# A minibinder against a DUF6950 family protein

The target is a DUF6950 family protein from Stappiaceae.

Target sequence: MNQLEIAISATLQSWRKDPFTWEDANCGKRLGDYARRLTGFDPAAHWRGFRCGAEKTLEEVHAQGGMLAVLDTALTRAGWKRVQAPARGDIILADVRGHEASGLYLGDGKAAYSLESGVLTTGGGTVLASWRWTI

Starting binder sequence: MSERERREREHARIRRELDRTARRARRALRAAGDGEESRKARARLRSLLRHVEIAKQALEEDPDSDQFDEFIERLDSILR

Folding the sequences together gives this model.
């Protein structure tokens, strides 16, 4: 199994095993865990000290220009490249039934989203942005 | 019973469970009141309703997935 598949498998297993928390294991921080597994570098590192509940976390995301801006800043700083079409292993931002969600793209339109209520894999999202690790 | 009929029955079961959970969340939302002390609870309930809608989308795509029973159980636990 190659490095990408190992990181994807470990990430999905961890998301199902460990509880979601806004303070330490929210969607963005959990995607940071994936990026660290794959690349050795944590794009969410500066967010690890920001240990707040949902309201303050979302306020800070809004203050920084929204989810797209936050993801783009963190991921580009960590060496990920913005790409036009998603591929397996990309970190994405998607519109899922009118709500923005970030996720791990699995291929064929499907991505895994780590929500407070659990992990859901669905192809029902429209990809708004995608970032890829290319060496 | 045919494989198609079995799949349709399982789809209907999961959908009924998601609808039941959504009804619980909506009842809790109506009961929460509109005061500041309830604002956090209301926001969480609205978020859970959004998550049910995403799960319904996933159900239309793959009704045989094993992700739904676990998801419903976690939603029920949160709503307890």

All structures and changes in binding described here come from computation, not from measurement.

## Around the target's Leu120

The starting binder is the first reference. The first design makes the replacement Q67F in helix 3, where Gln67 rests against the target's Leu120 and hydrogen-bonds to the backbone of Thr121. Predicted binding is reduced. The variant cannot be placed reliably, so its contacts are unknown, but a phenyl ring cannot supply that hydrogen bond.

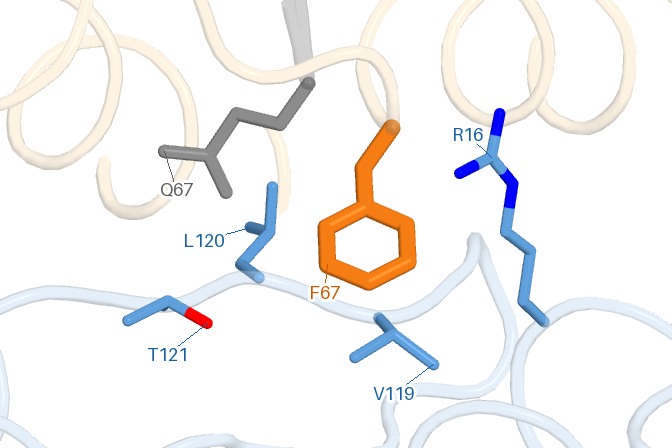
Q67F near target Arg16 and Val119 to Thr121, with the old side chain gray, the new one orange and target residues blue. Dashes in these pictures mark polar contacts in a single prediction; some don't hold up in repeat predictions, and the text doesn't count them.

Next come E37R, in a loop, and S77A, in helix 3; neither original residue holds a steady contact with the target. Predicted binding is essentially unchanged. The new side chains also stay clear, which probably explains the tolerance.

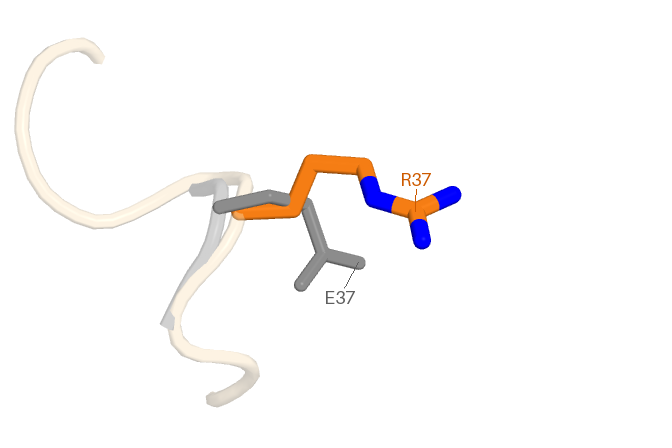
E37R, with the old binder laid onto the new pose and no target residue close enough to draw.

A58P replaces a helix 2 alanine that grazes the target's Thr121 and Thr122. Predicted binding is sharply reduced, and no dependable pose emerges. Proline lacks the amide hydrogen a helix needs, so it probably distorts this part of the binding surface.

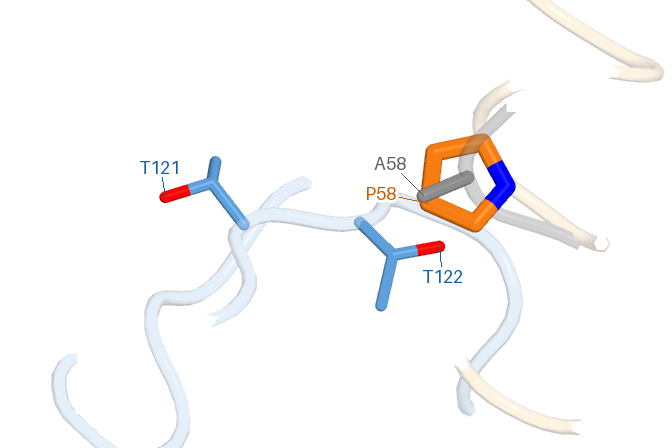
A58P laid onto the earlier design's pose, beside target Thr121 and Thr122.

The following design pairs A32L with H51S. Ala32, in helix 1, makes no lasting target contact, while His51, in helix 2, lies against the target's Leu115, Glu116 and Ser117 and hydrogen-bonds to the last. Predicted binding is improved, and this becomes the reference. Leu32 stays off the target and Ser51 only brushes it, but the binder's Ala43 now meets target Glu55, and its Arg50 bonds to the backbone of target Glu100. Some other contacts lapse. Helix 2 may have resettled, though neither replacement can be credited alone.

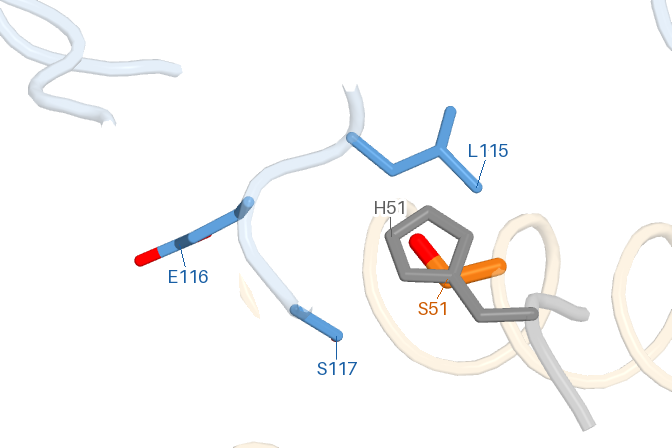
H51S beside target Leu115, Glu116 and Ser117.

Q67F is tried on this new reference, where Gln67 still touches the target's Leu120 and bonds to the Thr121 backbone. The result is reduced predicted binding. Phe67 lies against target Val119 and Leu120, but the added nonpolar contact apparently does not repay the lost hydrogen bond.

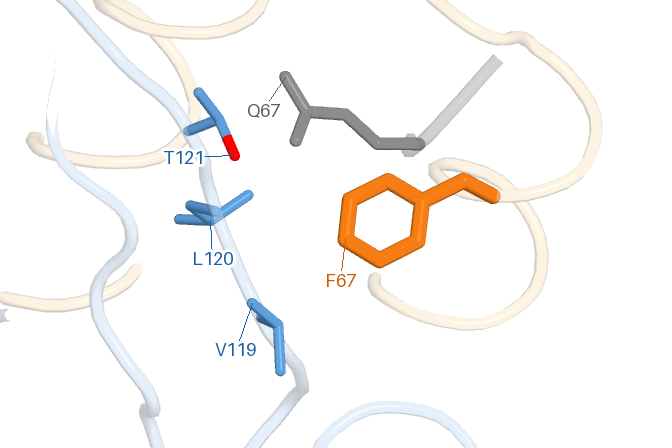
Q67F beside target Val119, Leu120 and Thr121.

## Near the target's Val96 and Arg97

Q57S shortens a helix 2 glutamine that lies across the target's Val96, Arg97 and Gly124. Predicted binding stays about the same. Ser57 keeps only the Arg97 contact, suggesting that the other two add little.

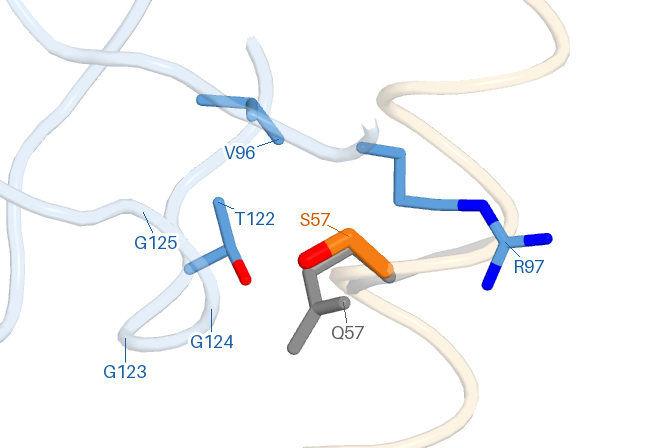
Q57S near target Val96, Arg97 and Thr122 to Gly125.

I54L and E70L arrive together. Ile54, in helix 2, nestles among the target's Val96, Leu115 and Leu120; Glu70, in helix 3, has no steady partner. With the pair, predicted binding is reduced. Leu54 trades target Leu120 for Tyr113, and Leu70 skims Ser117. Isoleucine's branching may fit this hydrophobic patch better, but either replacement could be responsible.

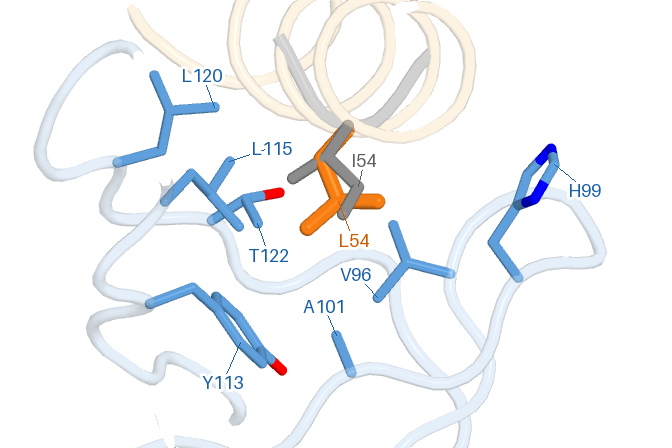
I54L among target residues including Val96, Tyr113, Leu115 and Leu120.

## The Ser117 loop and the acidic helix

L75K puts a charge in helix 3, where Leu75 leans on the target's Ser117. Predicted binding is reduced. Lys75 makes no steady contact, and the binder's Phe71 loses target Leu115 and Gly118. Leucine probably helps hold this nonpolar face together against the loop.

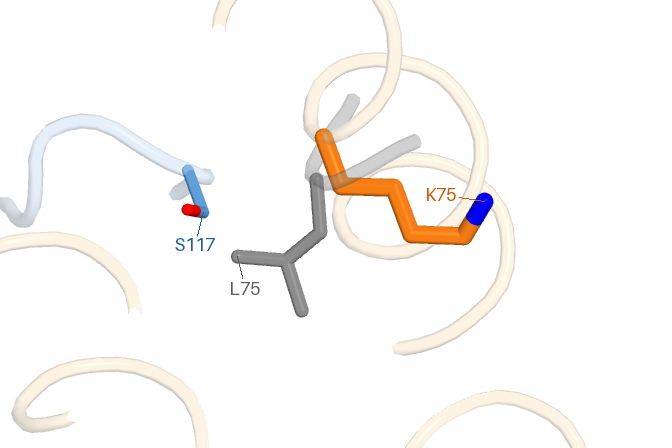
L75K beside target Ser117.

Early in helix 2, R39K replaces an arginine that forms salt bridges with the target's Glu55 and Glu59. The swap leaves predicted binding practically unchanged. Lys39 keeps both bridges, so either positive side chain seems to serve.

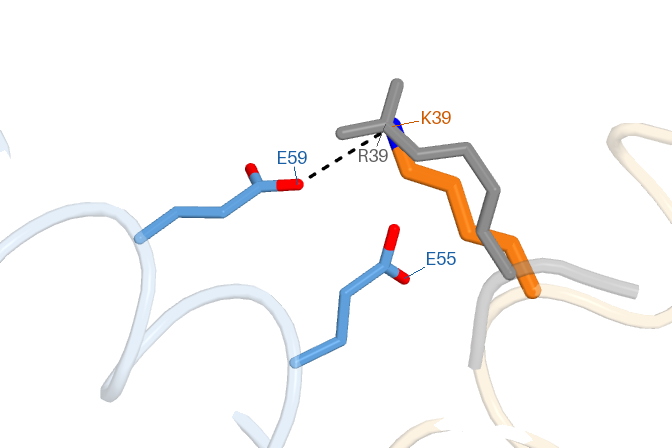
R39K facing target Glu55 and Glu59.

E70Y changes only Glu70, the helix 3 residue with no steady target partner. Here predicted binding is reduced. Tyr70 makes just glancing contact with target Ser117, and the contacts do not explain the loss. Both designs that remove this glutamate fare worse, hinting that its charge matters.

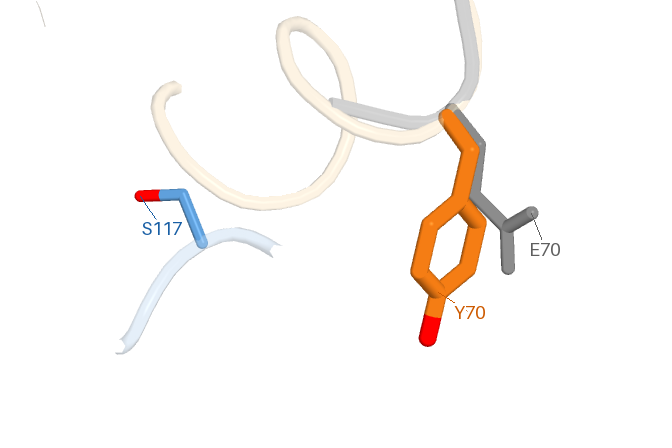
E70Y near target Ser117.

One turn along, R74Y replaces an arginine resting on the target's Ser117. Predicted binding is greatly reduced. With no trustworthy pose, the cause is uncertain; a stiff ring may not fit where a flexible, charged chain does.

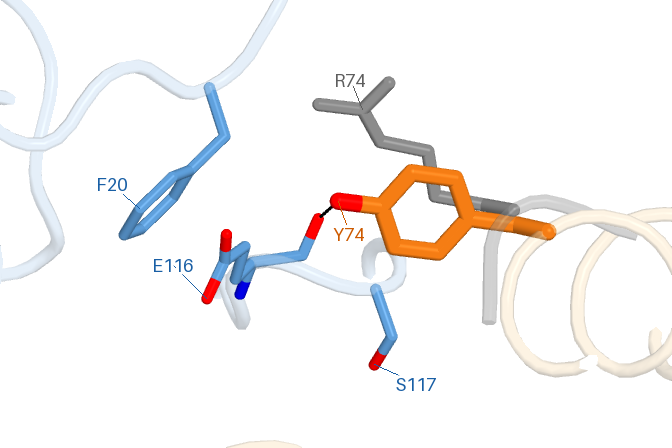
R74Y near target Phe20, Glu116 and Ser117.

## Toward the target's Trp22 and Ala54

S47M lengthens a helix 2 serine that only just reaches the target's Trp22. Predicted binding is improved, making this design the reference. Met47 settles against both Trp22 and Leu58 of the target, probably covering hydrophobic surface that serine is too short to bury.

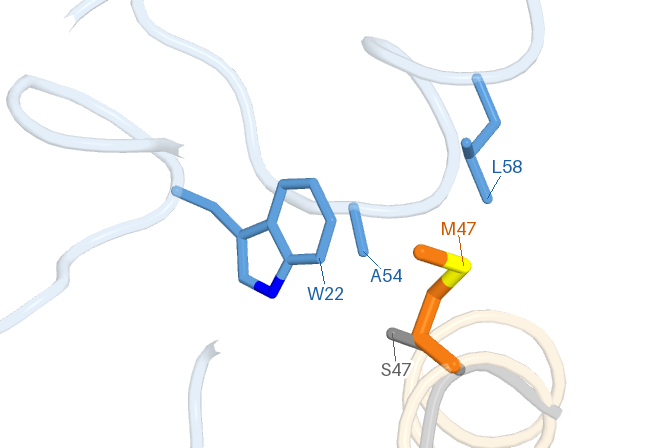
S47M beside target Trp22, Ala54 and Leu58.

M47Y then puts a ring in place of the methionine spanning target Trp22 and Leu58. This time predicted binding is reduced. Tyr47 keeps Trp22 and bonds to the backbone of target Glu116, but loses Leu58, while the binder's Arg50 loses its bond to target Glu100. The site seems to prefer a flexible chain that reaches both hydrophobic residues.

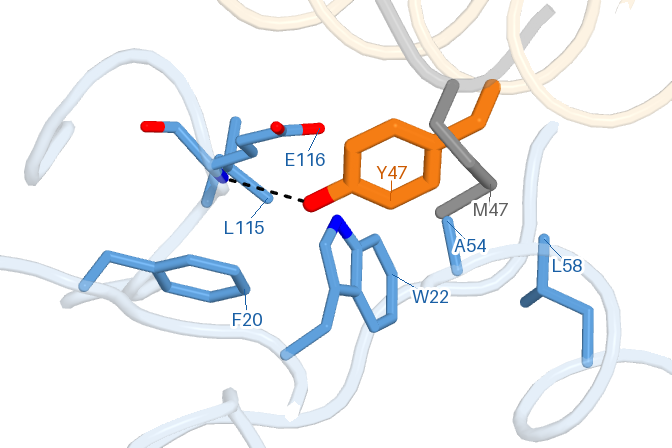
M47Y among target residues including Trp22, Leu58 and Glu116.

K40E reverses the charge of a helix 2 lysine in faint contact with the target's Glu55. The design shows improved predicted binding and becomes the reference. Glu40 sits against target Gly53 and Ala54 and hydrogen-bonds to the backbone of Ala54 and Glu55. These two begin a helix, where free amide groups and a partial positive charge welcome a carboxylate. Such capping probably explains why an acid suits a spot beside another acid.

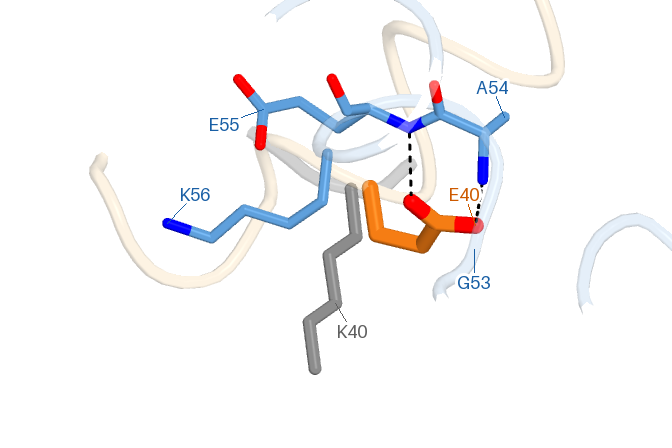
K40E beside target Gly53, Ala54, Glu55 and Lys56.

## The middle of helix 2

S51H and Q57E are made together. Ser51 lightly touches the target's Leu115, Ser117 and Leu120, and Gln57 lies across Val96, Arg97 and Gly124. Overall, predicted binding is about unchanged. His51 meets target Leu115 and Glu57 adds a salt bridge to Arg97, but the binder's Ile54 loses Leu120 and its Arg50 loses the Glu100 bond. Gains and losses may cancel, and the result leaves the value of Ser51 unsettled.

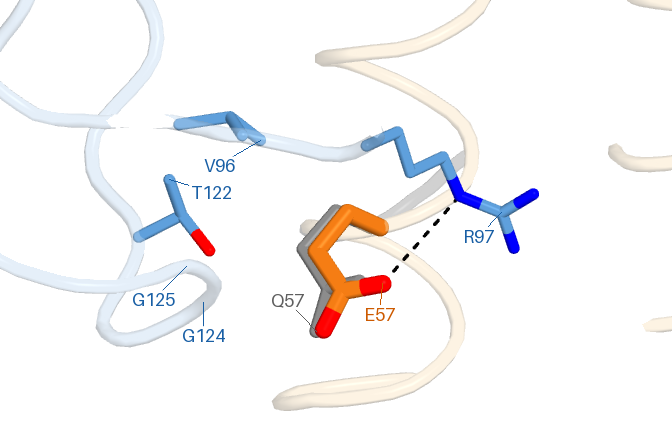
Q57E near target Val96, Arg97, Thr122, Gly124 and Gly125.

R50M replaces the arginine that touches the target's His99 and Ala101 and bonds to the Glu100 backbone. Predicted binding is virtually unchanged. Met50 retains only His99, so the hydrogen bond appears dispensable.

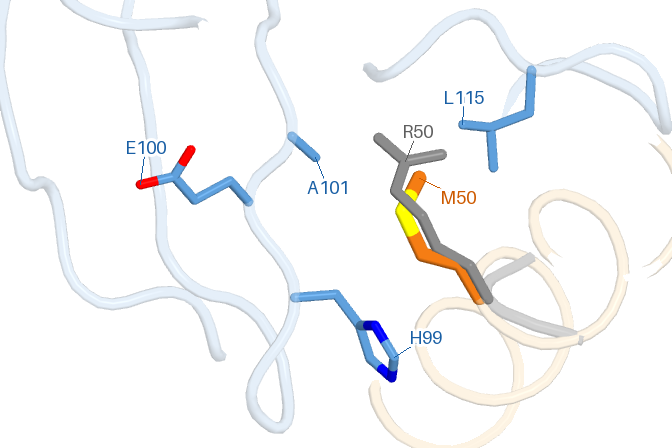
R50M beside target His99, Glu100, Ala101 and Leu115.

M47E brings a charge to the position where methionine covers target Trp22 and Leu58. Again, predicted binding is about unchanged. Glu47 touches both, presumably through its methylene groups, which suggests that reach and flexibility matter more here than a nonpolar tip.

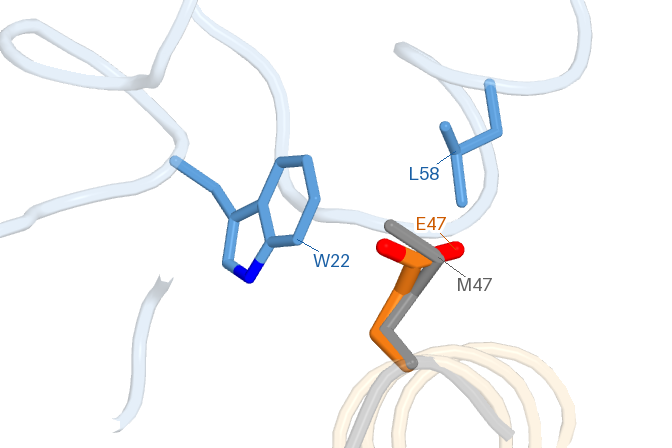
M47E beside target Trp22 and Leu58.

R50A trims away most of Arg50, the side chain that meets target His99, Glu100 and Ala101. Predicted binding remains much the same. Ala50 still touches His99 and, as with methionine, the binder's Ser51 and Ala55 gain contacts with target Leu115 and Leu120, respectively. Small adjustments may compensate for the missing arginine.

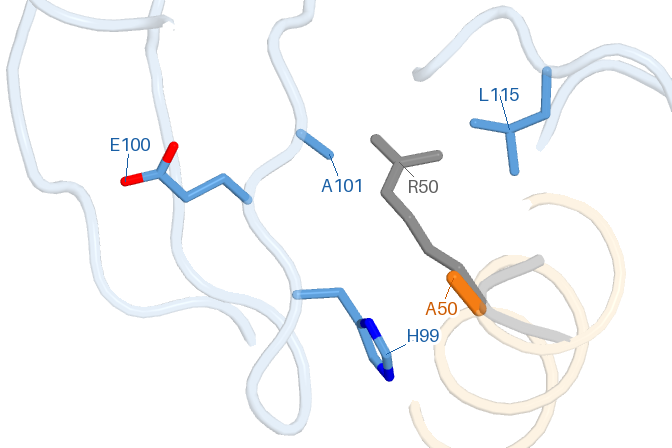
R50A beside target His99, Glu100, Ala101 and Leu115.

## What the target wants from a binder

The best design carries A32L, H51S, S47M and K40E. Its predicted binding is greatly improved over the start, and its interface is modelled with confidence.

Final binder sequence: MSERERREREHARIRRELDRTARRARRALRALGDGEESREARARLRMLLRSVEIAKQALEEDPDSDQFDEFIERLDSILR

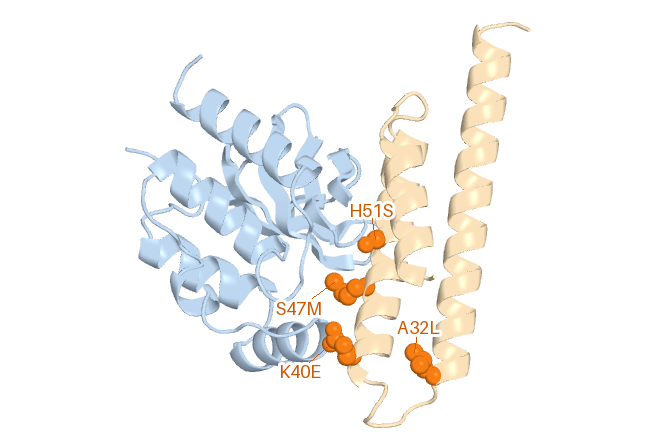
The final complex, with the target pale blue, the binder pale orange and side chains that differ from the start as orange spheres.

Along binder helix 2, the predictions favor glutamate at 40 to cap the target helix beginning at Ala54, and a long, flexible side chain at 47, methionine or glutamate, to reach Trp22 and Leu58. Arginine or lysine at 39 pairs with target Glu55 and Glu59. Ile54 is worth keeping against the target's Val96, Leu115 and Leu120, although it is never changed alone. Binder positions 50 and 57 accept varied side chains, and the separate merits of Leu32 and Ser51 remain unresolved.

Along helix 3, the predictions favor Gln67 for its bond to the target's Thr121 backbone, Arg74 and Leu75 against the Ser117 loop, and Glu70 despite its lack of steady contacts. The binder's Phe71 also covers that loop, while its Arg44, Glu53 and Glu61 make polar links to target Glu116, Arg97 and Thr122, respectively; these four are untested.

The predictions argue against proline at binder position 58, lysine at 75, and the aromatic rings tried at 47, 67, 70 and 74.